Scientist: The starting design is a nanobody against a bacterial putative pre-16S rRNA nuclease.

The target sequence is: MRILALDLGEKRIGLAISDETQTIARGLHVHIRRSLERDLEYLKGVVKAEEVELVVVGLPVNMDGTLGPKAQEAFAFQRQLNEELKVPVEVFDERLTTAEAERVLLEADLSRQKRKGLRDQLAAVLILQGYLDRRRRSTVS

The starting nanobody is: EVQLVESGGGLVQAGESLRLSCAASGSTYAYLVMGWYRQPPGKQREGVAAILLDGSTDYAESVKGRFAISKANAKNTVYLQMNSLRPEDTAVYYCKVIIIVGAYWGQGTQVTVSS

The two are predicted to dock like this:
């Protein structure tokens, strides 16, 4: 069974999916938001089709540790998903992936517009890979 | 260990085309960015083209409209189609891939464009 990560945006939801060993994250899709009902129906379909056992929602915590409006939206969405999906839904602090994102952006040597595009594509993948890597370290300790 | 195998270089005349390929293997992580760089004789290495996760592309201004980057996800292979080649495109061409834990380079393949 797999783990699905969500990067919640105002107009789009980025999706990343793990492999069956829950070791490697990959990009899955960018869903264009419609309504809460349409978005939930889409996500239910993905959870079933990909045999997802856990959903992780990125939590955009400010670097000083405070929760801004985007973090509050992520919590609200996680609660809605937890009500509608029949699998656990967790949040994951996105600050833990910042260094990796910056390194990838610097190494990519892209135009400003493409760098912004890469950042948008990376968000869900970095959330999921960070979550998987943290779980692996925690099971050792 | 990530390994990159480049091919497709050679000697061509101006106006002709070449297609470079780069097969990536050995990563347990997804390839986040795949791209091509070149080092002209006596000059610093410069970016040529990159392809992102969603298949969108970025090009150096000097090659826009002449070069096209593409990938085959099933093969972890990136291609550079180089059309309307000019003598100033003469360089060693390097494949580069980026995964979450690092960036990796191919050994380079020579492209020579004669006048």
């Amino acid at each position: 069974m797999r783990i699905l990560a969500l990067d919640l945006g105002e107009k789009r939801i980025g999706l990343a999916i793990s492999d069956e060993t829950q070791t490697i994250a990959r990009g899955l899709h960018v869903h264009i938001r419609r309504s809460l009902e349409r978005d939930l129906e889409y996500l239910k379909g993905v959870v079933k089709a990909e045999e997802v056992e856990l959903v992780v929602v990125g939590l955009p915590v400010n670097m000083d540790g405070t929760l801004g409006p985007k973090a509050q939206e992520a919590f609200a969405f996680q609660r809605q998903l937890n009500e509608e999906l029949k699998v656990p839904v967790e949040v994951f602090d996105e600050r833990l992936t910042t260094a990796e994102a910056e390194r990838v952006l610097l190494e990519a040597d892209l135009s400003r517009q493409k760098r912004k595009g890469l950042r948008d594509q990376l968000a869900a993948v970095l959330i999921l890979q960070g979550y998987l890597d943290r779980r692996r370290r925690s099971t050792v300790s | 260990e990530v390994q990159l195998v480049e091919s497709g270089g050679g000697l061509v005349q101006a106006g002709e085309s070449l297609r470079l390929s780069c097969a990536a293997s050995g990563s347990t992580y997804a390839y986040l960015v795949m791209g091509w760089y070149r080092q002209p004789p006596g000059k610093q290495r410069e970016g040529v083209a990159a392809i992102l996760l969603d298949g969108s592309t970025d090009y150096a201004e000097s090659v826009k409209g002449r070069f096209a980057i593409s990938k085959a996800n099933a093969k972890n292979t990136v291609y550079l189609q180089m059309n309307s080649l000019r003598p100033e495109d003469t360089a060693v061409y390097y494949c580069k891939v980026i995964i979450i834990v690092g960036a990796y380079w191919g050994q380079g393949t020579q492209v020579t464009v004669s006048s």

How does it sit?

Colleague: All structures and outcomes here are computed predictions, not measurements. Numbering runs sequentially along each chain, with no antibody scheme.

The nanobody's three CDR loops lie against a mostly helical surface. Its Leu32, Val33, Leu52, Ile98 and Ile100 cover a hydrophobic patch made of target Val104, Ala108, Leu110, Leu118, Leu122 and Leu126. Around this, CDR2 hydrogen-bonds to target Ser111, Lys114 and Gln121, and binder Lys96 forms a salt bridge with target Glu107.

Scientist: In CDR2, binder Leu53 rests against target Gln121. Is the p.Leu53Val mutant a weaker or stronger partner?

Colleague: Weaker, the prediction says, so leucine stays. The mutant has no reliable placement on the target. Valine is shorter and branches near the backbone, so it may fail to reach the surface.

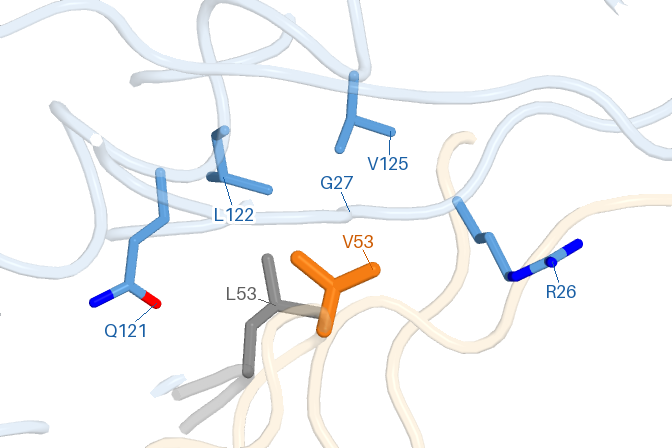
The p.Leu53Val swap, with the old side chain gray, the new one orange, and target residues including Gln121 and Val125 blue. These views use one predicted model apiece and draw its polar contacts as dashes; the text counts only contacts that most of the models share.

Scientist: Would p.Leu53Met, replacing that same leucine against target Gln121, be a step backward?

Colleague: No, a predicted step forward, and it becomes the current lead. Met53 keeps the contact with target Gln121 and adds Val125. Its longer, flexible chain probably reaches more hydrophobic surface than leucine or valine can.

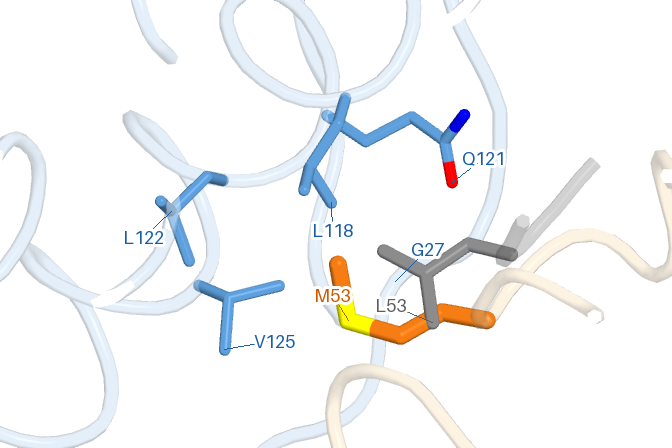
The p.Leu53Met swap beside target Leu118, Gln121, Leu122 and Val125.

Scientist: Binder Leu52 lies against target Leu110 and Leu118. What is the expected effect of p.Leu52Glu?

Colleague: It is expected to diminish binding greatly, and is dropped. No dependable pose emerges, but a charge between two leucines would plausibly lose its surrounding water without gaining a partner.

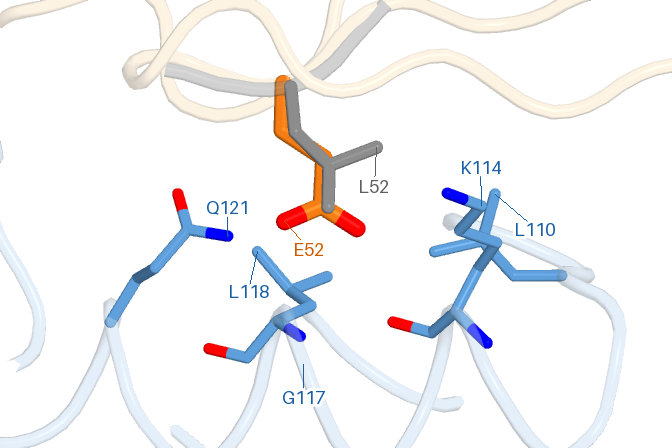
The p.Leu52Glu swap, laid onto the earlier design's pose, near target Leu110 and Leu118.

Scientist: In CDR3, binder Ala103 touches target Glu107. Does p.Ala103Trp make a weaker or stronger partner?

Colleague: Weaker, as modelled, so alanine stays. The mutant's placement is uncertain, though tryptophan may simply be too bulky for a spot that holds a methyl group.

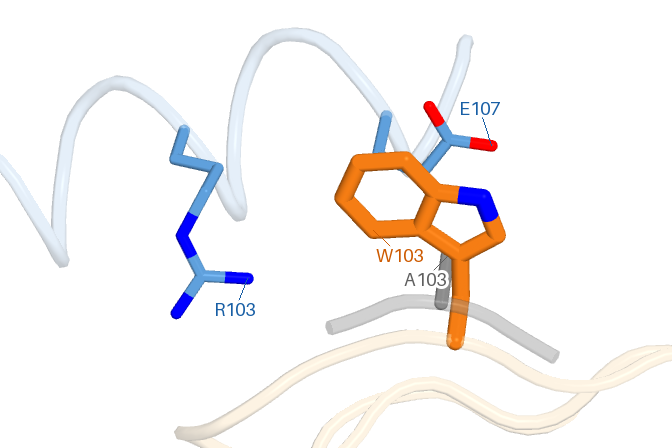
The p.Ala103Trp swap beside target Arg103 and Glu107.

Scientist: Back at binder Leu52, against target Leu110 and Leu118, would p.Leu52Pro be a step backward?

Colleague: No, predicted binding improves, and this is now the current lead. Pro52 only grazes those leucines, so contacts don't explain the gain. Proline may steady the loop in a useful shape while keeping the position nonpolar.

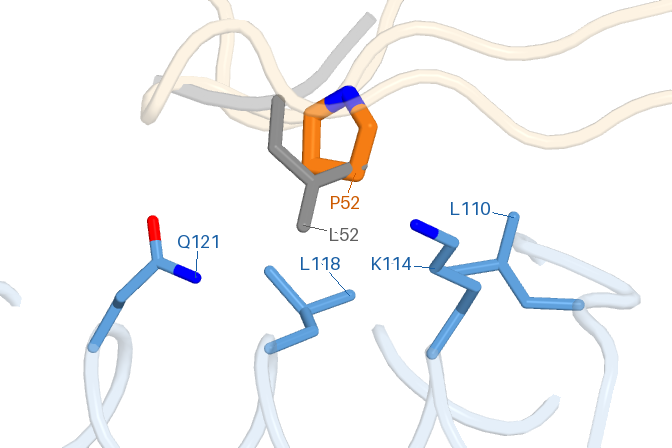
The p.Leu52Pro swap beside target Leu110 and Leu118.

Scientist: Binder Leu32 touches target Val104 and Leu122, Pro52 grazes target Leu110 and Leu118, and Asp54 hydrogen-bonds to target Gln121. What should p.Leu32Phe, p.Pro52Phe and p.Asp54Ser do together?

Colleague: They are expected to diminish binding sharply, and none is kept. There is no trustworthy pose to inspect. Two rings may crowd the patch, or serine may lose a hydrogen bond, but the effects can't be separated.

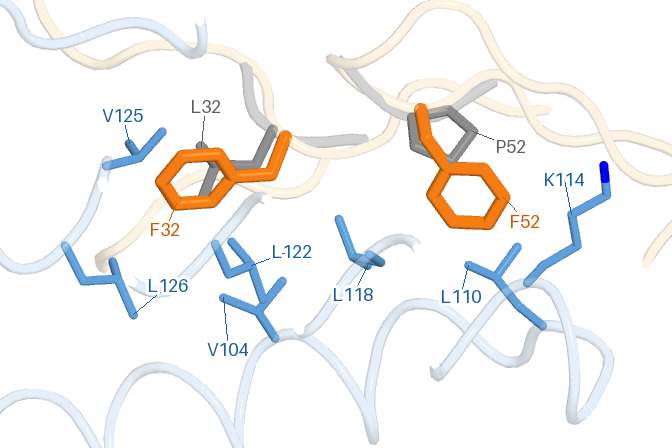
The p.Leu32Phe and p.Pro52Phe swaps, laid onto the earlier design's pose, near target Val104, Leu110, Leu118 and Leu122.

Scientist: In CDR1, binder Tyr29 leans on target Gln129 and hydrogen-bonds to Asp133. Is p.Tyr29Trp weaker or stronger?

Colleague: Much weaker in the prediction, so tyrosine stays. The mutant's contacts are unclear. Tryptophan lacks the hydroxyl that suits the target's aspartate, and its larger ring may fit poorly.

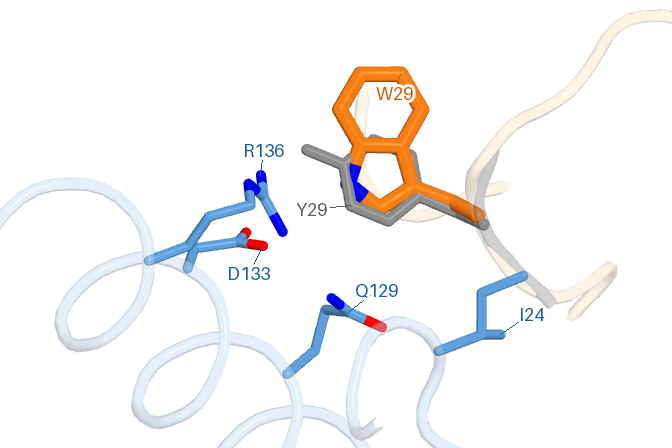
The p.Tyr29Trp swap beside target Gln129 and Asp133.

Scientist: Binder Val101, in CDR3, has no consistent target contact. Would p.Val101Lys be a step backward?

Colleague: No, a computed step forward, and it joins the current lead. Lys101 only brushes target Arg103, itself positive, which doesn't explain the gain. Perhaps a polar side chain suits this peripheral position.

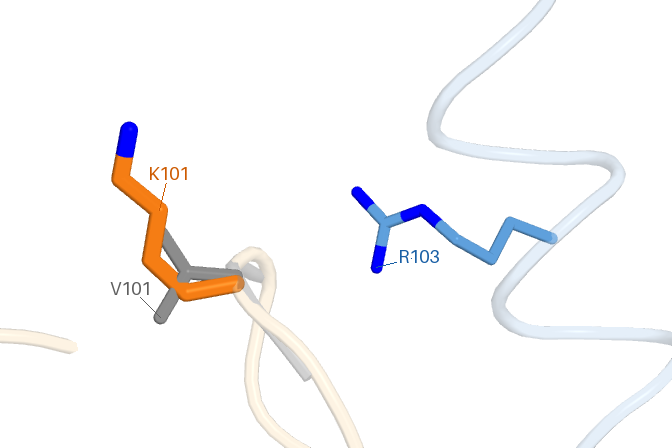
The p.Val101Lys swap beside target Arg103.

Scientist: Binder Asp54, in CDR2, now rests against target Gln121. What is expected of p.Asp54Tyr?

Colleague: A large loss of predicted binding, so aspartate stays. Tyr54 touches target Gly27, Gln121 and Val125 and hydrogen-bonds to that glycine's backbone. However, binder Pro52 loses target Leu110, and binder Met53 loses target Leu118 and Gln121. The ring seems to win its contacts by displacing its neighbours.

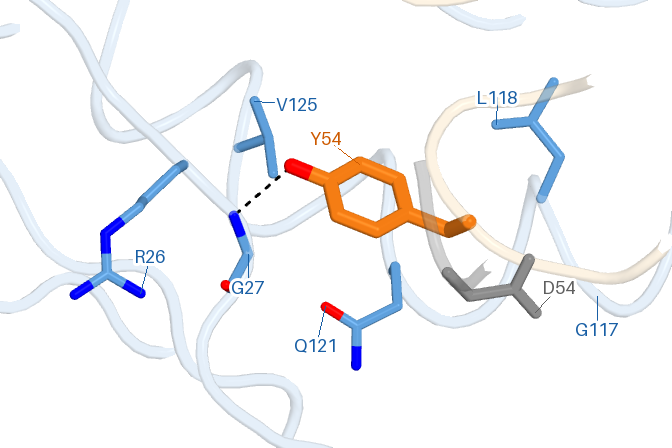
The p.Asp54Tyr swap beside target Gly27, Gln121 and Val125.

Scientist: Binder Met53 nestles among target Leu118, Gln121, Leu122 and Val125, and binder Thr57 skims target Lys114. Binder Ile100 touches target Glu100 and Leu126, with a backbone hydrogen bond to Arg103. Is a mutant with p.Met53Gln, p.Thr57Trp and p.Ile100Thr weaker or stronger?

Colleague: Far weaker, by prediction, and it is set aside. It cannot be placed reliably. Making two hydrophobic contacts more polar could be costly, as could tryptophan's bulk, but no single swap can be blamed.

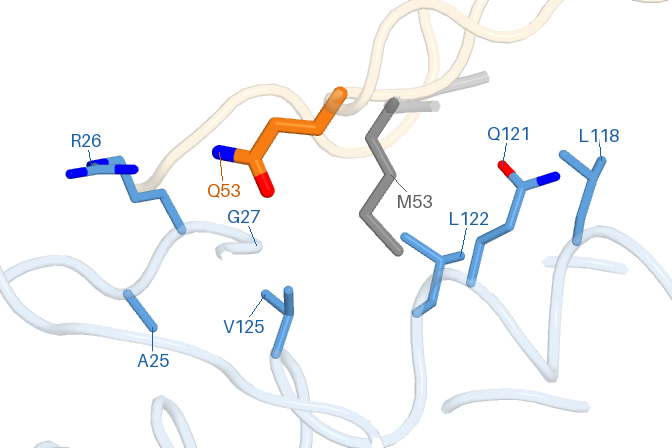
The p.Met53Gln swap among target Leu118, Gln121, Leu122 and Val125.

Scientist: Binder Pro52 sits on target Leu110, and binder Ile100 on target Glu100 and Leu126. Would p.Pro52Val with p.Ile100Glu be a step backward?

Colleague: Yes, modelled binding worsens greatly, so neither is kept. Val52 touches target Leu118 instead. The new glutamate keeps isoleucine's contacts and adds target Gln129, but lies near the negative charges of target Glu100 and Asp133. Binder Tyr29 also loses its packing against target Gln129, and binder Met53 loses target Leu118. Repulsion is a likely contributor, though valine may share the blame.

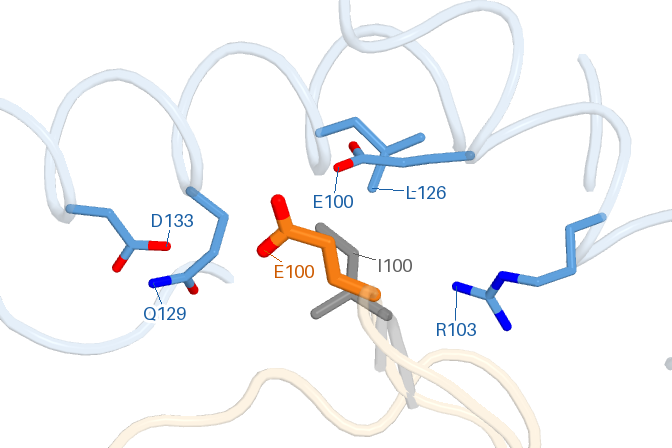
The p.Ile100Glu swap beside target Glu100, Leu126 and Asp133.

Scientist: Binder Tyr29 meets target Gln129 and Asp133, Leu32 meets target Val104 and Leu122, and Ile100 meets target Glu100, Arg103 and Leu126. What is the expected effect of combining p.Tyr29Asn, p.Leu32Ile and p.Ile100Thr?

Colleague: Binding is expected to diminish, so the current lead stands. Asn29 keeps target Gln129 but loses the hydrogen bond to Asp133. Ile32 adds target Leu118, while Thr100 keeps target Arg103 and Leu126 but loses Glu100. What the two smaller side chains give up may outweigh the added contact.

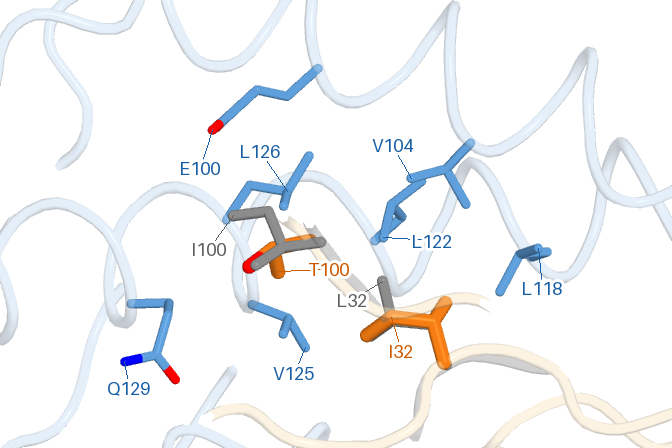
The p.Leu32Ile and p.Ile100Thr swaps near target Val104, Leu118, Leu122 and Leu126.

Scientist: Binder Leu32 still touches target Val104 and Leu122. Binder Asp58 hydrogen-bonds to target Ser111 and touches Lys114, and binder Ile98 covers target Val104, Glu107 and Ala108. Would p.Leu32Ile, p.Asp58Glu and p.Ile98Val together be a step backward?

Colleague: No, a predicted step forward, and all three enter the current lead. Ile32 and Glu58 preserve the old contacts, while Val98 keeps only target Glu107. Binder Val33 gains target Leu110 and binder Pro52 gains target Leu118, although binder Lys96 loses its salt bridge. These conservative swaps may settle the nanobody onto the hydrophobic patch, but none can be credited alone.

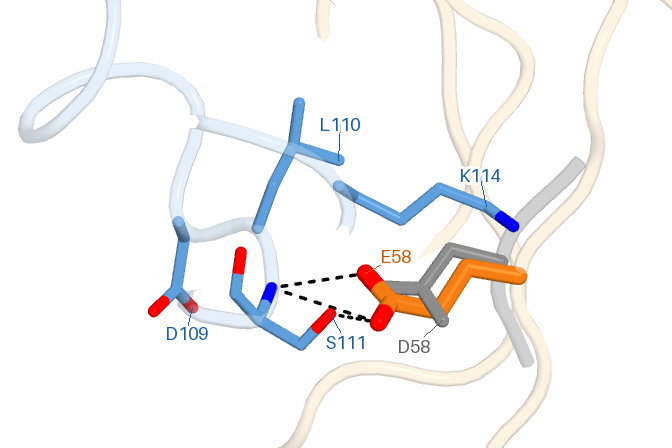
The p.Asp58Glu swap beside target Ser111 and Lys114.

Scientist: Binder Ser27, in CDR1, has no lasting contact, and binder Ile99, in CDR3, just skims target Val104. Does p.Ser27Lys with p.Ile99Thr give a weaker or stronger partner?

Colleague: Stronger, it appears from the prediction, and both are carried forward. Lys27 brushes target Ile24, and Thr99 still skims target Val104. Such faint contacts leave the gain unexplained.

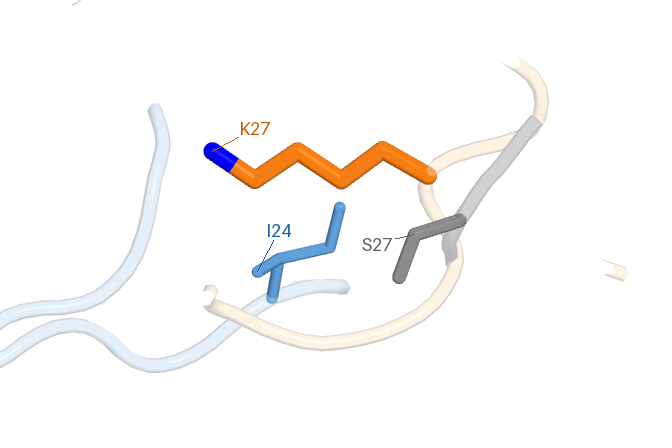
The p.Ser27Lys swap beside target Ile24.

Scientist: Binder Ile100 now lies against target Leu126 and Gln129. Would p.Ile100Val be a step backward?

Colleague: Yes, computed binding worsens, so isoleucine stays. Val100 keeps target Leu126 but loses Gln129, and target Leu118 now touches binder Ile32 instead of Pro52. Isoleucine's extra carbon probably supplies useful reach.

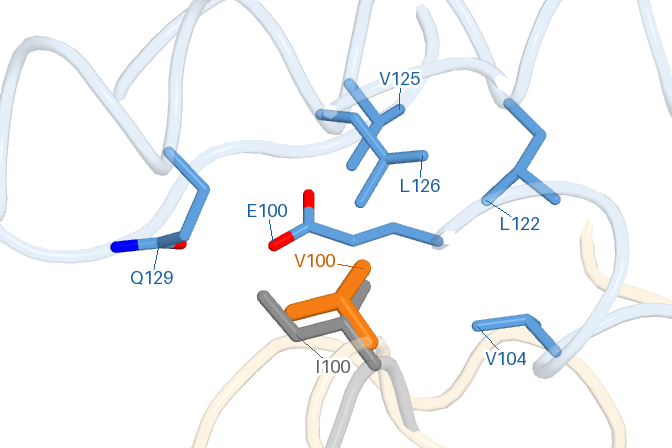
The p.Ile100Val swap beside target Leu126 and Gln129.

Scientist: Which design comes out best overall?

Colleague: The one carrying p.Ser27Lys, p.Leu32Ile, p.Leu52Pro, p.Leu53Met, p.Asp58Glu, p.Ile98Val, p.Ile99Thr and p.Val101Lys. It is predicted to bind far better than the start, with a confidently modelled interface.

Its sequence is: EVQLVESGGGLVQAGESLRLSCAASGKTYAYIVMGWYRQPPGKQREGVAAIPMDGSTEYAESVKGRFAISKANAKNTVYLQMNSLRPEDTAVYYCKVVTIKGAYWGQGTQVTVSS

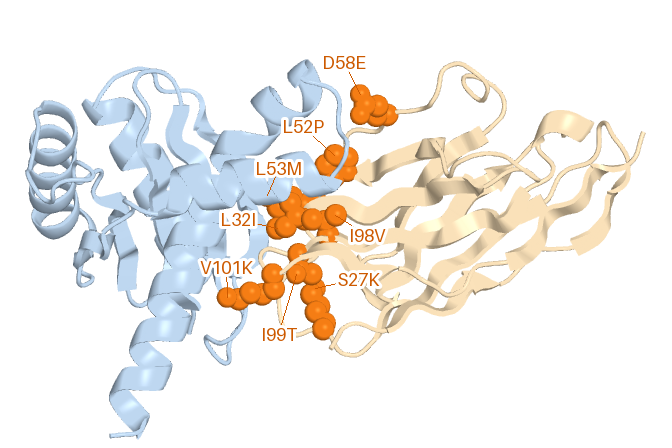
The whole final complex, with the target pale blue, the binder pale orange, and side chains that differ from the start as orange spheres.

Scientist: So what does this target want from a binder?

Colleague: The predictions favor nonpolar, nonaromatic side chains over its hydrophobic patch. On the binder, that means flexible Met53 reaching target Leu118, Leu122 and Val125, compact Pro52 on target Leu110 and Leu118, Ile32 and Val33 alongside, and Ile100 spanning target Leu126 and Gln129.

Around the patch they favor polar partners: binder Glu58 hydrogen-bonding to target Ser111, Thr57's backbone to target Lys114, Lys96 to the backbone of target Glu107, and framework Tyr37 to target Asp109. They also favor keeping binder Tyr29 and Asp54, with lysine rather than valine at 101.

They disfavor shortening binder positions 53 or 100 to valine, tryptophan at 29 or 103, and tyrosine at 54, despite its extra contacts. Negative charge looks best avoided at 52, which faces leucines, and probably at 100, which lies near acidic target residues.